An arginine juts from a helix of the target, a YCII-related domain-containing protein from Actinomycetes, just where two kinds of surface meet. To one side, more arginines continue along the helix as a positively charged ridge. To the other lies a less polar patch of leucine, proline, alanine and serine. Nothing here is measured in an experiment: the structures and the effects on binding are all computed predictions.

Target sequence: MNIAAVFYTYDSARADDLAAVRPKHRDFLRSLREEGKLLASGPLSPGGALIVVRARSEEEALVLLDGDPMRTAGLVTKRSARMWEPVIGPFGE

Starting minibinder, 76 residues: SENLTPEERRERIERLLPFFARALERFEAAIAAGNLTPEERVFHINNAEDYADELKEVGYFSPEQFDAIAAEIEAL

Modelled complex:
């Protein structure tokens, strides 16, 4: 099973906009989880997010997240994906 | 809401509550330390609200309780 780690950088100068979109962002991620495509998501300290998805390539992972309200609202200033082999831990099981 | 058995729901709540409490403690400590950047503030709000929202999804908080909690977190 192929897994990708996707990293977001947020536009932290737009805190009010981030807060307004976040409920829709959570709904979007929960829909991916219901489809079996999301393994984990959470904010990164000191900023940004890590989103772990089932995808066969970095490109597929980014396409899967193209509909994220955070991205469509222009609040994600940078994103990148890396393929991940979760050899130790619960994600490979 | 997820389709959880009562026991699965109880187990999820028991795992989530300590993380929610820790998220609030970390945010309040960061505020008290006095040099919270806008990016760090966004992180702390997101972290605390995401745990609270998971507790709502498993039925620990009502939607109304979550809204009040989120407003309080955002006002810190």

That arginine is the target's R22, and the ridge continues through R26, R30 and R33. The binder meets the site with its second helix, setting E39, V42 and F43 against the patch, N46 against target R22, and E49, D50, D53, E54 and E57 along the ridge. Every mutation is in the binder, and each design is built from and compared with the best so far, called the reference.

## Design 1: E2→D, D53→E, E54→Q

Under E2→D, D53→E and E54→Q, predicted affinity for the target drops sharply. In the reference, binder D53 forms salt bridges with target R26 and R30, and E54 with R30 and R33, while E2, in a loop, has no lasting contact. The mutant cannot be placed reliably on the target. Lengthening one acid and neutralizing its neighbor may spoil the match to the ridge.

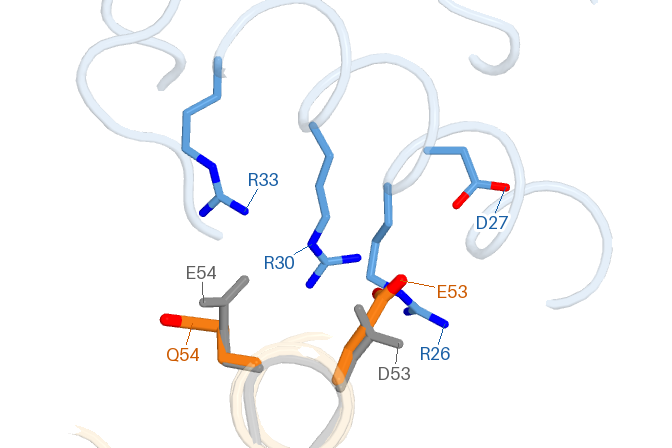
D53→E and E54→Q overlaid on the reference pose near target R26, R30 and R33, with old side chains gray, new ones orange and target residues blue. Only one of the repeated predictions is pictured each time, with dashes for its possible hydrogen bonds; the text counts only contacts that most of the models share.

## Design 2: V42→I, N46→D, D67→A

With V42→I, N46→D and D67→A, predicted binding improves. Binder V42 touches only target L18, whereas the larger isoleucine also reaches S12 and A15. D46 keeps the asparagine's place against target R22 and P43 but turns its hydrogen bond to R22 into a salt bridge. Position 67, on the binder's third helix, stays out of contact. Elsewhere, binder E49 and E57 gain bridges to target R26 and R30 respectively, while D53 loses its bridge to R26. Fuller packing and better charge pairing plausibly contribute, and this design becomes the reference.

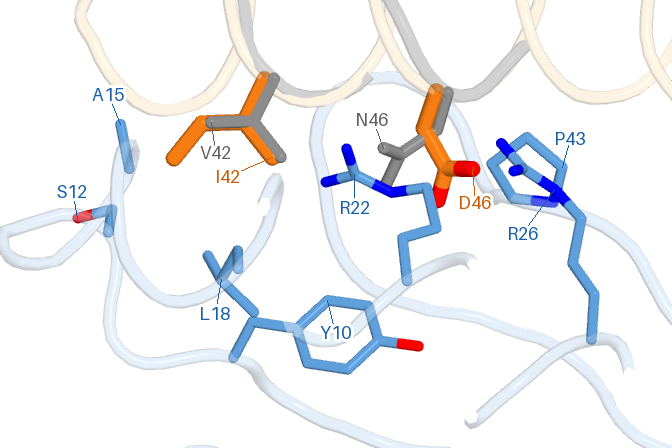
N46→D and V42→I with target S12, A15, L18, R22 and P43.

## Design 3: F43→I, D53→E

With F43→I and D53→E in place, the target is predicted to be engaged far less well than by the reference. Binder F43 lies across target P43, L44 and S45, and D53 pairs with target R30; the mutant has no dependable pose. A branched isoleucine may cover the patch less well than a flat ring, though the longer acid could also be responsible.

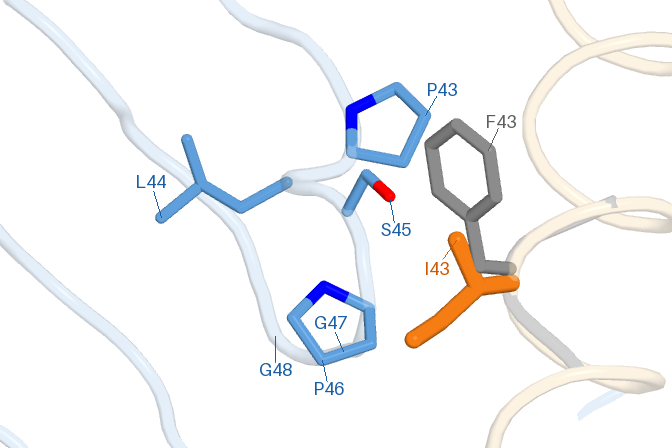
F43→I overlaid on the reference pose beside target P43, L44, S45 and P46.

## Design 4: E40→M, N47→I, E54→Q

With E40→M, N47→I and E54→Q, modelled binding weakens greatly. In the reference, binder E40 grazes target P46, N47 rests on P43, and E54 bridges to R30. No clear binding geometry survives. E54→Q recurs from design 1, casting suspicion on the lost charge without isolating it.

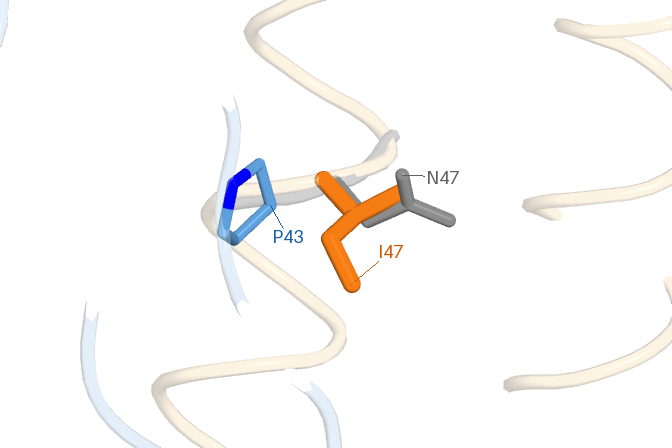
N47→I overlaid on the reference pose beside target P43.

## Design 5: I42→V, D46→N

Under I42→V and D46→N, computed affinity goes down. The binder's valine only brushes target A15, and its asparagine returns to a hydrogen bond with R22. New bridges from binder D50 to target R22 and from D53 to R26 do not compensate. Because A67 is retained, this reversal supports the value of I42 and D46 as a pair, though not of either alone.

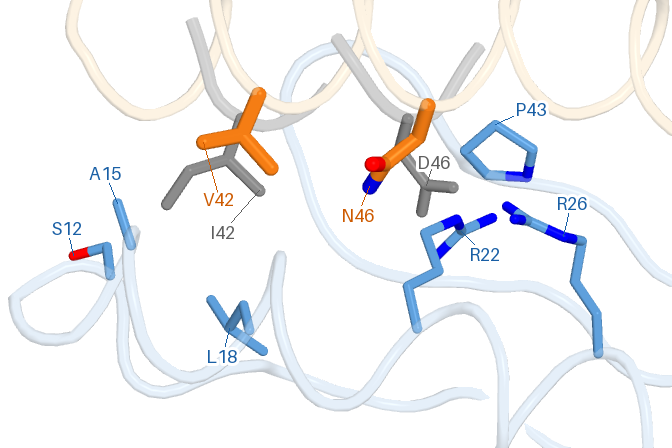
D46→N and I42→V with target S12, A15, L18 and R22.

## Design 6: E40→G, N47→D, E49→I

When E40→G, N47→D and E49→I are combined, predicted binding suffers badly. Binder E40 and N47 adjoin target P46 and P43 in the reference, and E49 bridges to R26; the mutant's placement is uncertain. Isoleucine cannot pair with arginine, glycine tends to loosen a helix, and aspartate puts charge beside a nonpolar proline, so any of them might contribute.

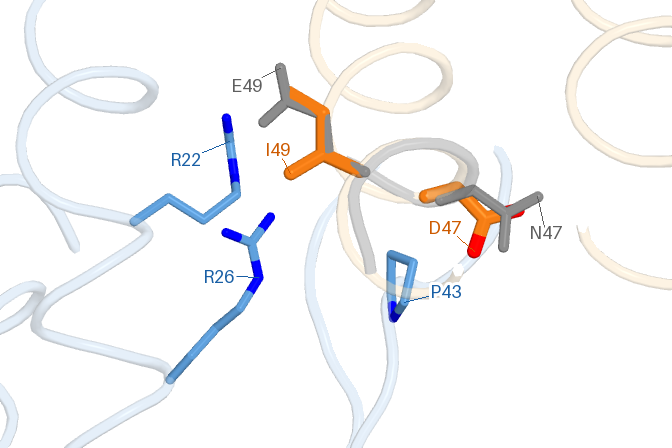
E49→I and N47→D overlaid on the reference pose near target R22, R26 and P43.

## Design 7: I45→M, E57→D

With I45→M and E57→D in place, the design is expected to hold the target less well than the reference does. Binder position 45 makes no persistent contact before or after. D57 keeps the bridge to target R30 and adds one to R33, which binder E54 now also reaches. These contacts do not explain the loss: extra salt bridges need not mean a better design.

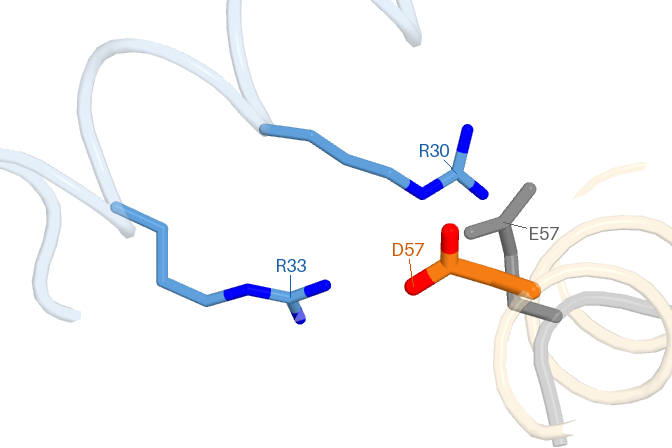
E57→D with target R30 and R33.

## Design 8: R26→M, E39→S, F43→I

With R26→M, E39→S and F43→I, predicted binding weakens severely. The binder's own R26, on its first helix, has no stable target contact, but E39 lies against target S12, P46 and G47, next to the stretch covered by F43. The mutant yields no trustworthy complex. As in design 3, losing the aromatic ring is a plausible but unproven cause.

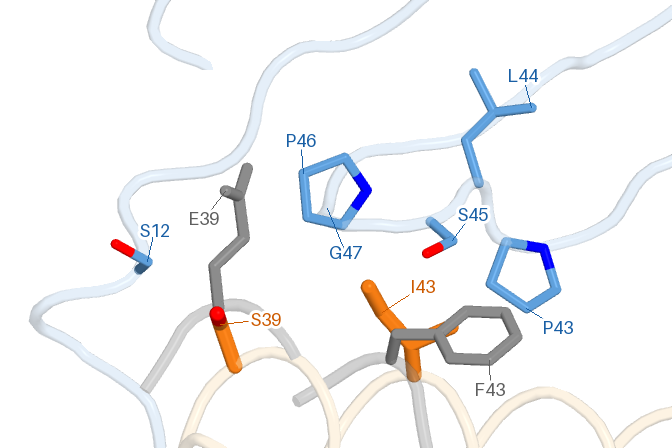
F43→I and E39→S with target S12 and P43 through G47.

## Design 9: E39→R, D46→G, D53→P

Under E39→R, D46→G and D53→P, modelled affinity falls steeply. The mutations remove the acids that pair with target R22 and R30 and put a long positive side chain where binder E39 meets the target's loops. No reliable pose emerges. Glycine and proline may also destabilize the helix that carries the interface.

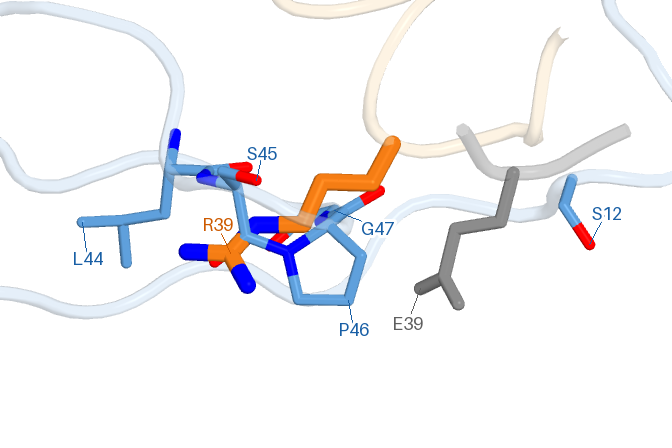
E39→R overlaid on the reference pose near target S12, P46 and G47.

## Design 10: E2→D, R26→Y, D46→E

In the case of E2→D, R26→Y and D46→E, computed binding suffers heavily. In this reference, binder E2 bridges to target R33 and D46 to R22, while binder R26 is outside the interface. Both acids keep their charge, yet the mutant has no settled pose. Altered reach or an effect of tyrosine on the binder's fold could matter, but the cause is unresolved.

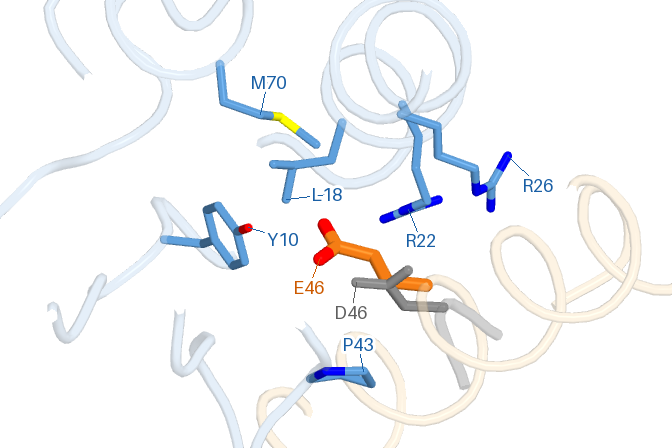
D46→E overlaid on the reference pose near target L18, R22, R26 and P43.

## Design 11: E40→Q, D46→K

With E40→Q and D46→K in place, predicted engagement is far poorer than the reference's. Binder E40 only skims target P46, whereas D46 pairs directly with R22. Lysine would set like charges together, making repulsion the likelier explanation, although the mutant's contacts cannot be assigned.

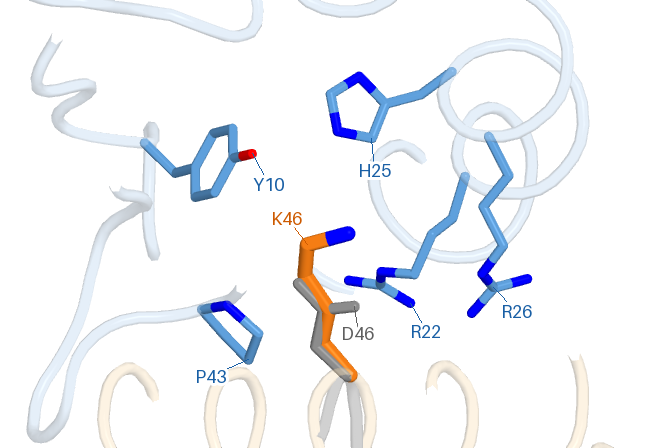
D46→K overlaid on the reference pose near target R22, R26 and P43.

## Design 12: E40→Y, E74→R

With E40→Y and E74→R, binding is predicted to weaken drastically. Binder E40 and E74, the latter on the third helix, make only glancing contact with target P46 and A19 respectively, and the mutant finds no convincing position. Such light contacts explain little, though a less negative binder may suit this positive site poorly.

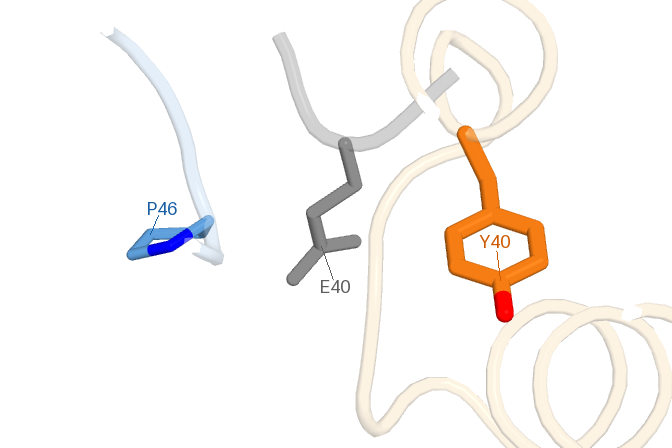
E40→Y overlaid on the reference pose beside target P46.

## Design 13: E40→L, D50→E, D53→P

Under E40→L, D50→E and D53→P, expected affinity plunges. In the reference, binder D50 bridges to target R26 and D53 to R30, with E40 at the edge by P46. The mutant's pose is unresolved. Proline removes a charge and may kink the helix, but its effect cannot be separated from the other mutations.

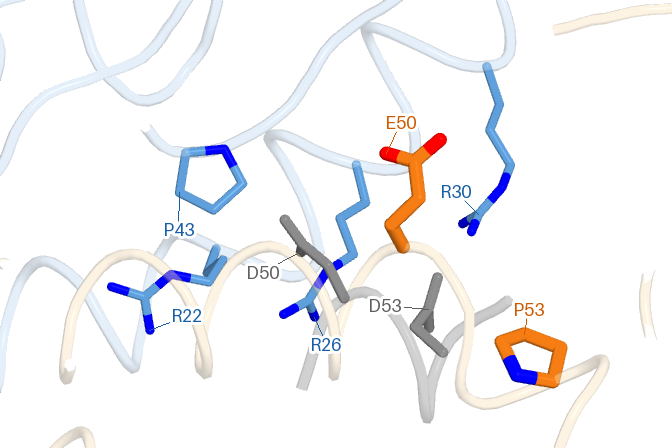
D50→E and D53→P overlaid on the reference pose near target R22, R26 and R30.

## Design 14: E39→A, I45→V

As for E39→A and I45→V, predicted binding improves. Binder A39 keeps contact with target P46 but gives up S12 and G47, and V45 lightly touches R22, where isoleucine had no steady contact. Binder P38 now settles against target S12, F43 extends to P46, and D53 regains its bridge to R26. A small, helix-friendly alanine may let the binder seat better on the uncharged patch, though valine may share the credit. Both mutations pass into the new reference.

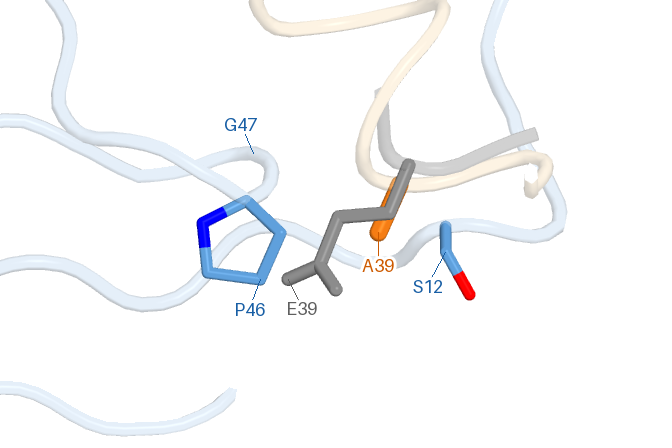
E39→A with target S12, P46 and G47.

## Design 15: F43→Y, D46→E

With F43→Y and D46→E in place, the target is predicted to be engaged about as well as by the reference, which is kept. Binder Y43 still covers target P43, L44 and S45, though neither it nor A39 now rests on P46. Binder E46 stays against target R22 and P43 without the salt bridge. Keeping a ring and an acid appears sufficient here, so D46→E is not always as costly as design 10 might suggest.

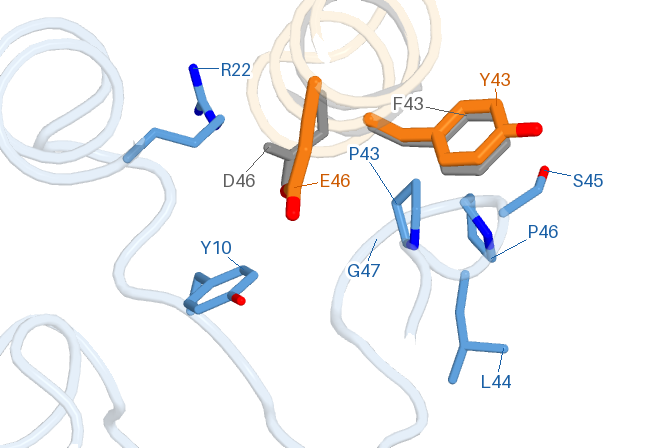
F43→Y and D46→E with target R22 and P43 through P46.

## Design 16: E49→Q, E54→W

With E49→Q and E54→W, modelled binding weakens sharply. Binder E49's bridges to target R22 and R26 give way to a hydrogen bond from Q49 to R26. W54 loses the bridge to target R30 and merely brushes R33. Binder N47 also leaves target P43, and D53 loses its bridge to R26. Neither a neutral amide nor aromatic bulk seems to replace charge in this combination.

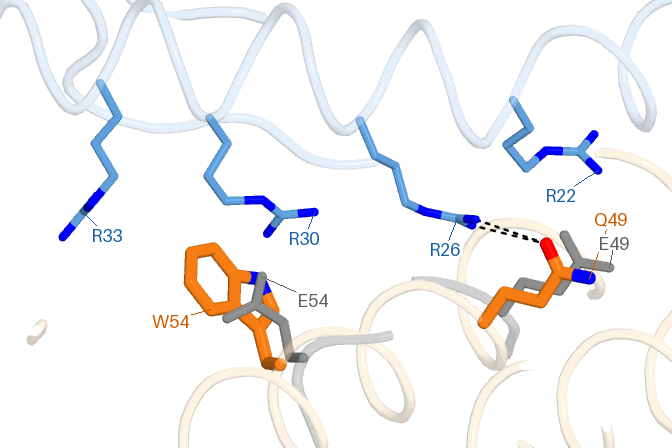
E49→Q and E54→W with target R22, R26, R30 and R33.

## What the predictions favor

The best design overall is design 14, which carries E39→A, V42→I, I45→V, N46→D and D67→A. It is predicted to bind far better than the start, with a confidently modelled interface.

Final sequence: SENLTPEERRERIERLLPFFARALERFEAAIAAGNLTPAERIFHVDNAEDYADELKEVGYFSPEQFAAIAAEIEAL

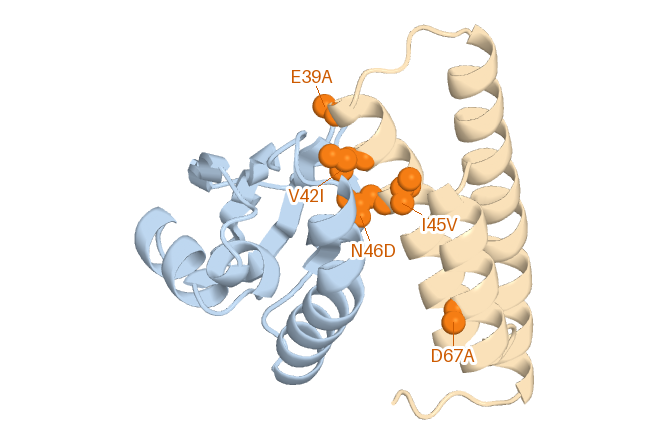
The whole final complex, with the target pale blue, the binder pale orange and side chains that differ from the start as orange spheres.

The predictions favor a binder helix that is nonpolar at one end and acidic along the rest. Against the target's patch, they favor a small residue at binder position 39, isoleucine at 42 and an aromatic ring at 43. Against the ridge, they favor an acid at 46 facing target R22, then E49, D50, D53, E54 and E57 pairing with target R22, R26 and R30, with binder E2 reaching R33.

Because the mutations come in groups, these preferences are inferences. The changes to avoid are neutralizing or reversing the ridge-facing acids, replacing the ring at 43 with isoleucine, and putting glycine or proline into the binding helix. Binder E40 also deserves caution despite its slight contact, since every design that changes it is predicted to bind far worse.